Designing a minibinder against SixA

The target is the phosphohistidine phosphatase SixA from Oceanospirillaceae.

Target sequence: MRIAIVRHGEASYGADSDAQRQLTDYGRKQAKSTGTQLKDWCTEHTKLLHSPFERTSETASIISQELGIDAIPLPVLQAGTPFQKIIEWLQNTTETDVILVSHNPMVTEITNALVYGVEAVSQPRLVFDTGYACCLECEYPGTGCVELIKRIIP

Starting binder: GLEEIREKIVRILMRKRGLSRKQAERFADEYIRDGREAYPEAEDIEVKVFAFALLQDDINPYEGF

This is the structural model for those sequences.
Amino acid sequence: MRIAIVRHGEASYGADSDAQRQLTDYGRKQAKSTGTQLKDWCTEHTKLLHSPFERTSETASIISQELGIDAIPLPVLQAGTPFQKIIEWLQNTTETDVILVSHNPMVTEITNALVYGVEAVSQPRLVFDTGYACCLECEYPGTGCVELIKRIIP
Amino acid sequence: GLEEIREKIVRILMRKRGLSRKQAERFADEYIRDGREAYPEAEDIEVKVFAFALLQDDINPYEGF
Repeated sequence: MRIAIVRHGEASYGADSDAQRQLTDYGRKQAKSTGTQLKDWCTEHTKLLHSPFERTSETASIISQELGIDAIPLPVLQAGTPFQKIIEWLQNTTETDVILVSHNPMVTEITNALVYGVEAVSQPRLVFDTGYACCLECEYPGTGCVELIKRIIP
Repeated sequence: GLEEIREKIVRILMRKRGLSRKQAERFADEYIRDGREAYPEAEDIEVKVFAFALLQDDINPYEGF
């Protein structure tokens, strides 16, 4: 299974609610850079999945334009989801190649849990700034069973 | 408690992002709600929720505050 975990680009506070916060101009540039760098990672089977929040939807839309694949909302990726539910989704999906656009702390928690084991969730070995992505590969997305292939910095 | 953490989040949002108190309270309430959902069984819920809220704004909860 091939997994790219993406944190949304930088977002502003010019909205009525957190879910409606939009990307800044810099956040859009971050998303475009990350999308461009994901071109060599993608396959014909890649699904681009994103949190329904505005900033993750905009990030996914920009990546969609760079990769030429549709962006599909996936509610389990929204802010406030326990990271275990995202890992459970990965373990139960039939998809083989996914890009997941989500939020901190979840992107940091799931990546550290998958690569280093559940004990790394409280002591993270790697962190995500806005627009960062981690490209992962595994036979099965078990905790501590996933290889970090590369990091993408926008 | 969570009420003390809420006031901390509000003051940080006002100071670091220039939000009015009303705006900061609205975001803080949303972050506390989402943080509690993310850690439903946490014994250190105040610490978890505070860190969760600051990370939504890309503020390191352990530095620069």

Every structure and binding effect described here is a computational prediction, with nothing measured in the lab.

The first mutant combines L19->E and E30->Q. The binder's L19, in a loop, rests against target Y13, while E30 in helix 2 touches target S17 and hydrogen bonds to the backbone of target D18. In a word, the prediction is worse, and by a lot. No reliable bound structure emerges. A charge may be a poor replacement for leucine beside an aromatic ring, but either substitution could be responsible. The starting design remains the incumbent, the best so far, on which each new mutant is built.

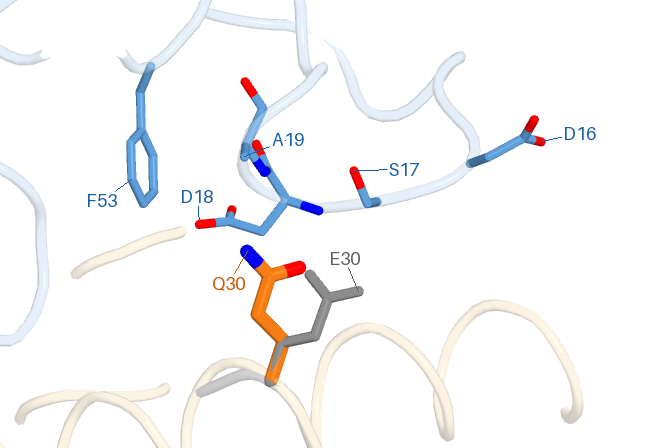
E30->Q overlaid on the earlier pose near target S17 and D18, with the old side chain gray, the new one orange and target residues blue. Throughout, dashed lines are the polar contacts of just the one model drawn; the description keeps to bonds found in a majority of the models.

Next is F52->L in binder helix 3, where the phenylalanine lies against target G80 and P105. The predicted effect on binding is strongly unfavorable. The binder has no well-defined placement, perhaps because in this sequence the smaller leucine covers too little of the glycine and proline surface.

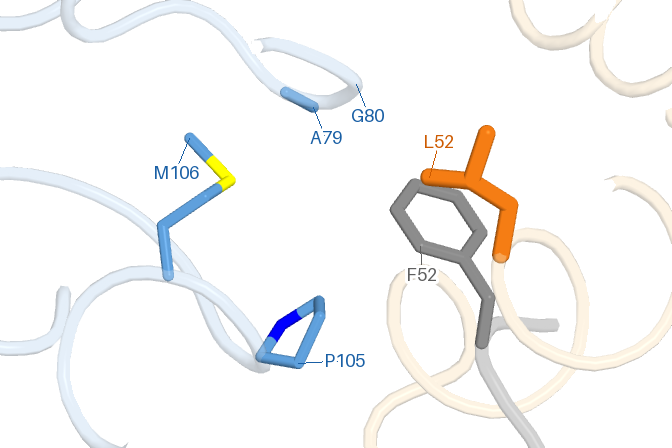
F52->L beside target G80 and P105.

A38->Q changes a helix 2 alanine that sits against target G80, their backbones joined by a hydrogen bond. This mutant should bind far less avidly than the incumbent. Its position on the target is uncertain. Backbones this close probably leave little room for a long side chain.

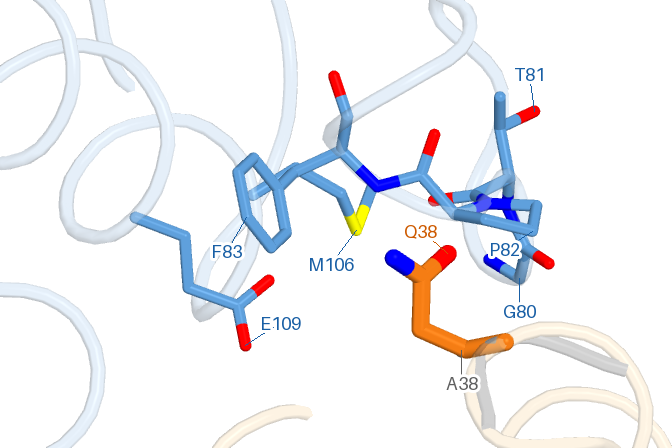
A38->Q overlaid on the earlier pose near target G80, T81 and P82.

F27->W comes with L55->V. The binder's F27, in helix 2, nestles among target Y13, S17, D18 and R21, while L55 in helix 3 only grazes target R7, N104 and P105. I'd sum up the prediction as much worse. No convincing complex forms. Tryptophan may be too large for the site, and valine is less comfortable in a helix, but the two effects cannot be separated.

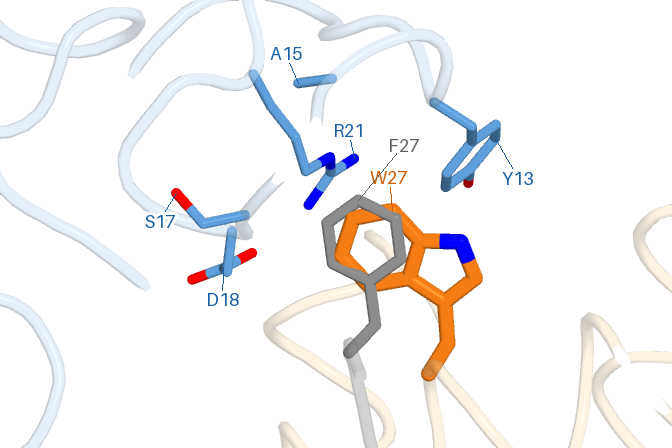
F27->W among target Y13, S17, D18 and R21.

E37->K reverses a charge in binder helix 2, where the glutamate just brushes target G80 and P82. The computed call is favorable, and this mutant becomes the incumbent. The lysine brushes the same residues plus target Q78, too little change to explain the gain.

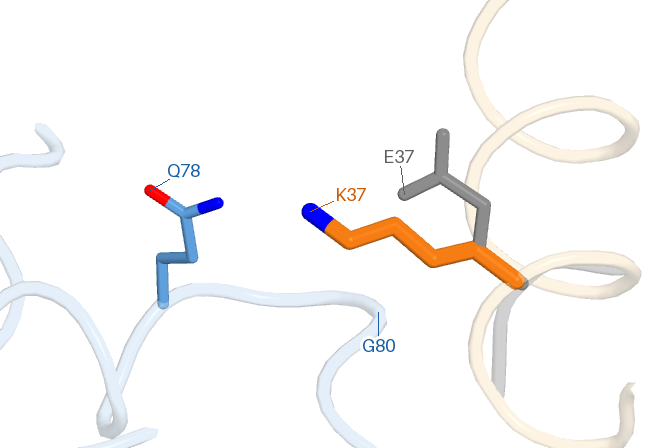
E37->K near target Q78 and G80.

With K37 carried forward, the next mutant adds L19->I and E30->S. The binder's L19 now only skims target Y13, and E30 still meets target S17 and the D18 backbone. Binding is expected to be far weaker than the incumbent's. There is no dependable structure to inspect. Serine may be too short to reach the target backbone, or the branching of isoleucine may disturb the binder's loop.

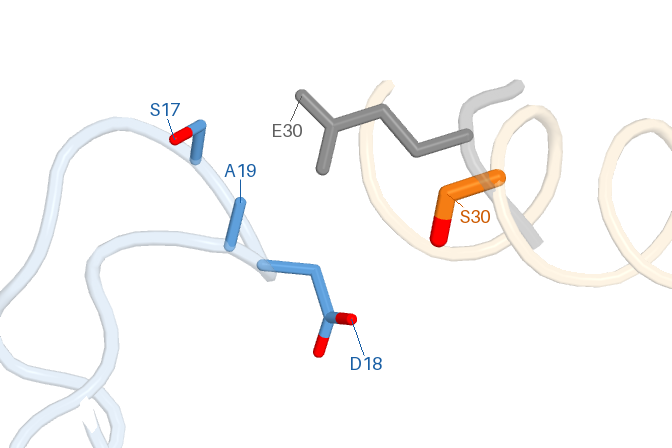
E30->S overlaid on the earlier pose near target S17, D18 and A19.

Y39->H replaces a binder loop tyrosine that hydrogen bonds to target E109. The short version of the prediction is much worse. The binder finds no clear seat, plausibly because histidine, though it can donate a hydrogen bond, cannot reach as far as the tyrosine hydroxyl.

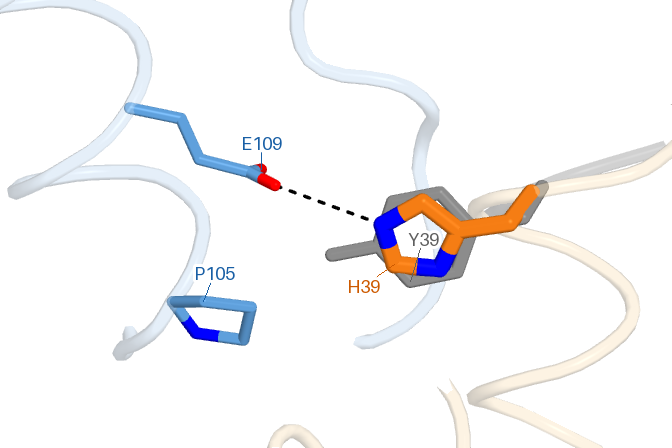
Y39->H near target P105 and E109.

R26->A is paired with F52->M. In binder helix 2, R26 hydrogen bonds to the backbone of target D16, while binder F52 covers target G80 and P105. The predicted verdict is strongly unfavorable. The bound arrangement is unresolved. Alanine's side chain cannot make the arginine's hydrogen bond and methionine lacks the flat ring, so either loss could matter.

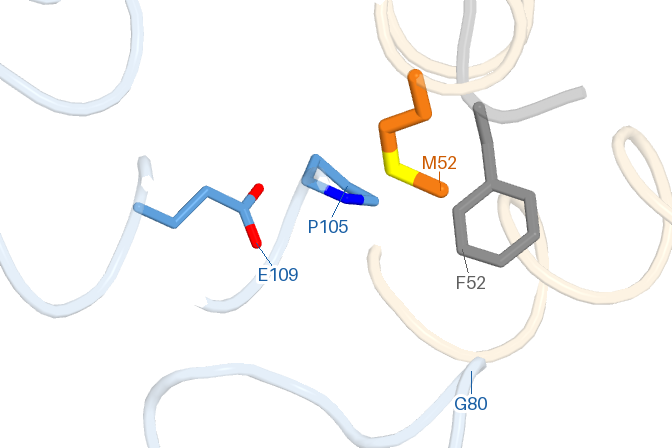
F52->M near target G80, P105 and E109.

L2->M and R17->N both fall in binder helix 1. L2 has no lasting contact with the target, and R17 leans on target Y13. This mutant is predicted to bind more avidly than the incumbent, and both substitutions are kept. N17 still touches target Y13, binder L13 regains contact with that ring, and binder Y31 recovers hydrogen bonds to target Y13 and R21. The shorter asparagine may let its neighbors settle around the tyrosine, though a contribution from M2 cannot be excluded.

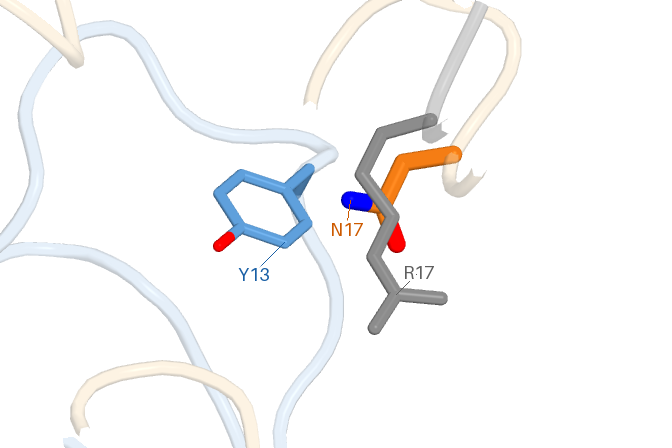
R17->N beside target Y13.

D57->Y alters a helix 3 aspartate that both touches target Y13 and hydrogen bonds to it. Put briefly, the computed result is far worse. The new tyrosine still contacts target Y13, but the hydrogen bond is gone, as is the one from binder Y31 to target R21. This suggests that a small hydrogen bond acceptor suits the spot better than a bulky ring.

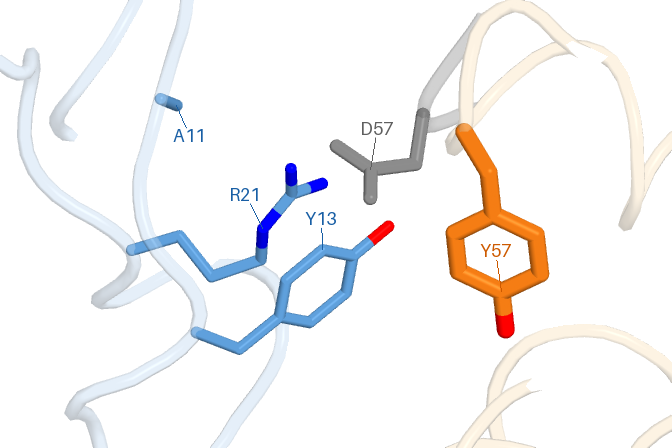
D57->Y near target A11, Y13 and R21.

L55->E and D58->E come next. The binder's L55 now lies against target N104 and P105, its backbone hydrogen bonded to target R7, and D58 in the following loop forms a salt bridge with that arginine. The call on predicted binding is about neutral, so the incumbent stays. E55 keeps those contacts and adds a hydrogen bond to target N104. E58 keeps the salt bridge and touches target T130, but comes close to the negative charge of target E10. The gains and the repulsion may roughly cancel.

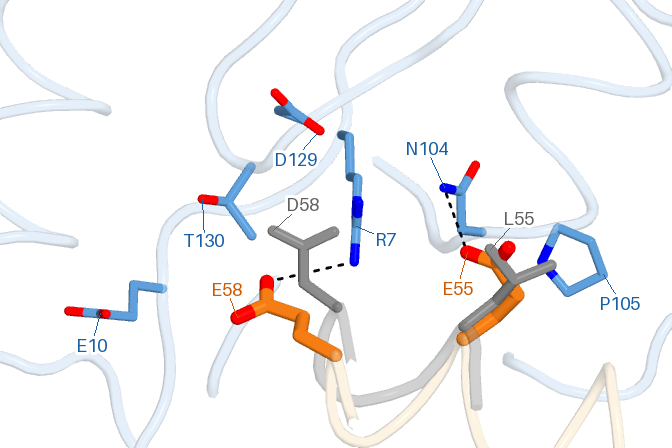
L55->E and D58->E with target R7, E10, N104, P105 and T130.

Another mutant joins L19->Y to Y31->N. The binder's L19 rests on target Y13, and Y31 in helix 2 hydrogen bonds to target Y13, D18 and R21. It should bind much less avidly than the incumbent. No trustworthy placement is found. Asparagine probably cannot span the distance to the tyrosine's partners, although crowding at position 19 could also contribute.

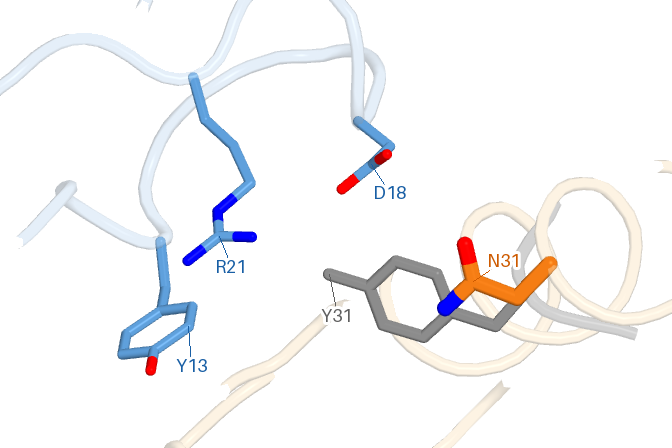
Y31->N near target Y13, D18 and R21.

L13->I in helix 1 and D57->W in helix 3 change two binder residues that touch target Y13, the aspartate also through a hydrogen bond. My one word for this prediction is worse. I13 has no steady target contact, while W57 lies against target Y13 and hydrogen bonds to it through the backbone. Binder L19 and F27 lose their packing against that tyrosine, and Y31 loses its hydrogen bond to it. One or both substitutions seem to loosen the cluster around the ring.

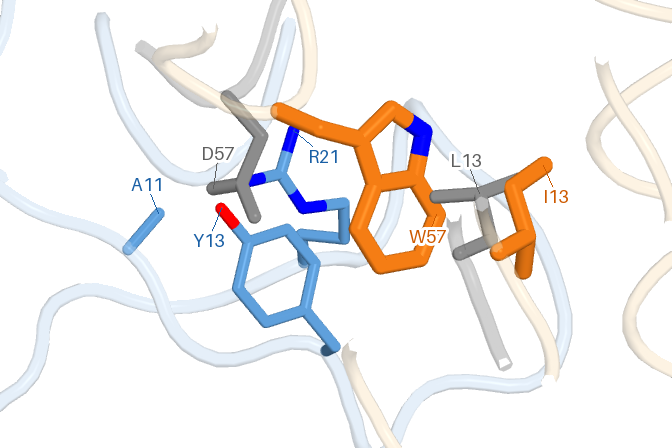
D57->W and L13->I around target A11, Y13 and R21.

E30->P is tried with Y39->A. The binder's E30 touches target S17 and bonds to the D18 backbone, while Y39 rests against target E109 and hydrogen bonds to it. The modelled effect is heavily unfavorable. No bound structure can be assigned with confidence. Proline may distort helix 2, and alanine removes the hydroxyl that reaches the target glutamate.

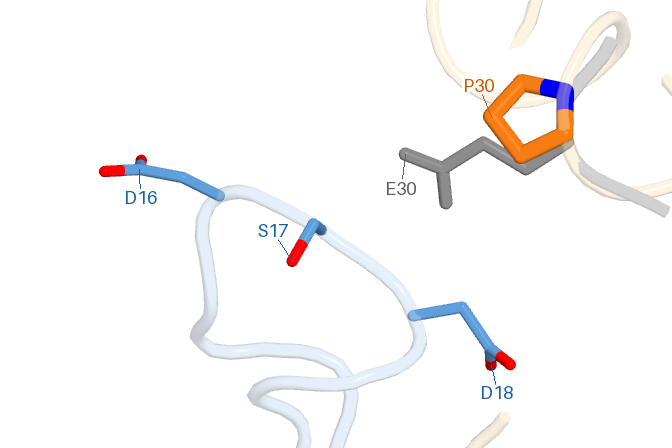
E30->P overlaid on the earlier pose near target D16, S17 and D18.

R26->K is combined with F52->L. The binder's R26 touches target D16 and hydrogen bonds to its backbone, and F52 still lies on target G80 and P105. This binder is expected to hold the target more avidly than the incumbent, and takes its place. K26 preserves the backbone hydrogen bond, and L52 keeps the contact with target P105. Binder D34 now touches target G80, and E30 moves against target D18 despite their like charges. Meanwhile binder F27 lets go of target S17, and Y31 of target D18.

F52->L alone fared very badly in the starting design, so its effect appears to depend on context. Here it has K26, M2, N17 and K37 for company, and a shift that brings D34 onto target G80 may make up for the missing ring. Neither new substitution can be credited alone.

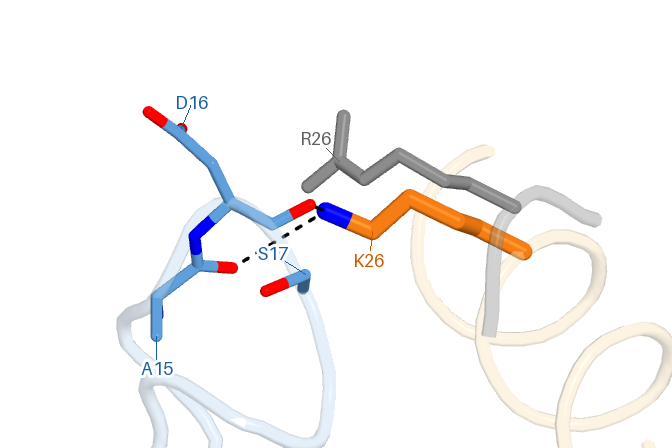
R26->K near target A15, D16 and S17.

E30->D and A38->I both lie in binder helix 2, where E30 hydrogen bonds to the backbone of target D18 and A38 sits backbone to backbone with target G80. In short, the prediction is far worse. The complex is poorly defined. Aspartate may lack the reach of glutamate, and isoleucine may crowd target G80, as glutamine seemed to.

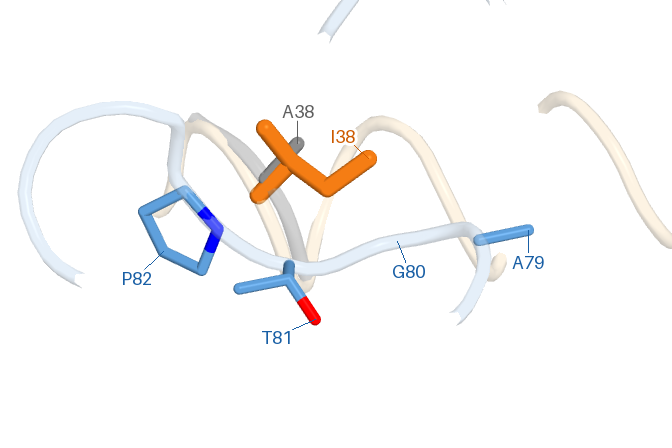
A38->I overlaid on the earlier pose near target A79, G80, T81 and P82.

The best design overall carries L2->M, R17->N, R26->K, E37->K and F52->L. It is predicted to bind far better than the start, with a confidently modelled interface.

Final binder: GMEEIREKIVRILMRKNGLSRKQAEKFADEYIRDGRKAYPEAEDIEVKVFALALLQDDINPYEGF

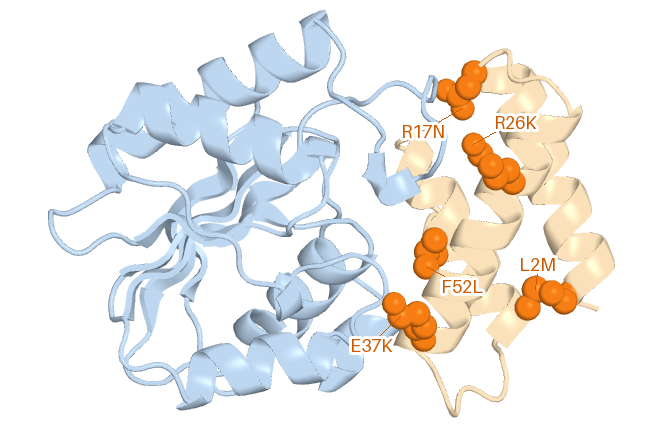
The whole final complex, with the target pale blue, the binder pale orange and the side chains that differ from the start as orange spheres.

The predictions favor a binder that closely surrounds target Y13. Binder L13, L19 and F27 supply hydrophobic contact, N17 sits alongside, and Y31 and D57 supply hydrogen bonds. Large aromatics at 57 are disfavored. Nearby, the exposed backbone of target D16 and D18 appears to suit long polar side chains, with lysine or arginine at binder position 26 and glutamate at 30. Every mutant that changed 19 or 30 fared far worse, though each carried a second substitution.

Elsewhere, the predictions favor a small alanine at binder position 38 against target G80, a tyrosine at 39 to reach target E109, and an acid at 58 to pair with target R7. Target P105 takes a hydrophobic side chain from binder position 52, either phenylalanine or, in a suitable background, leucine. Glutamates at 55 and 58 are tolerated together without a predicted gain. The changes to avoid are those that add bulk where the chains already fit closely, or that cut short a side chain reaching for a hydrogen bond.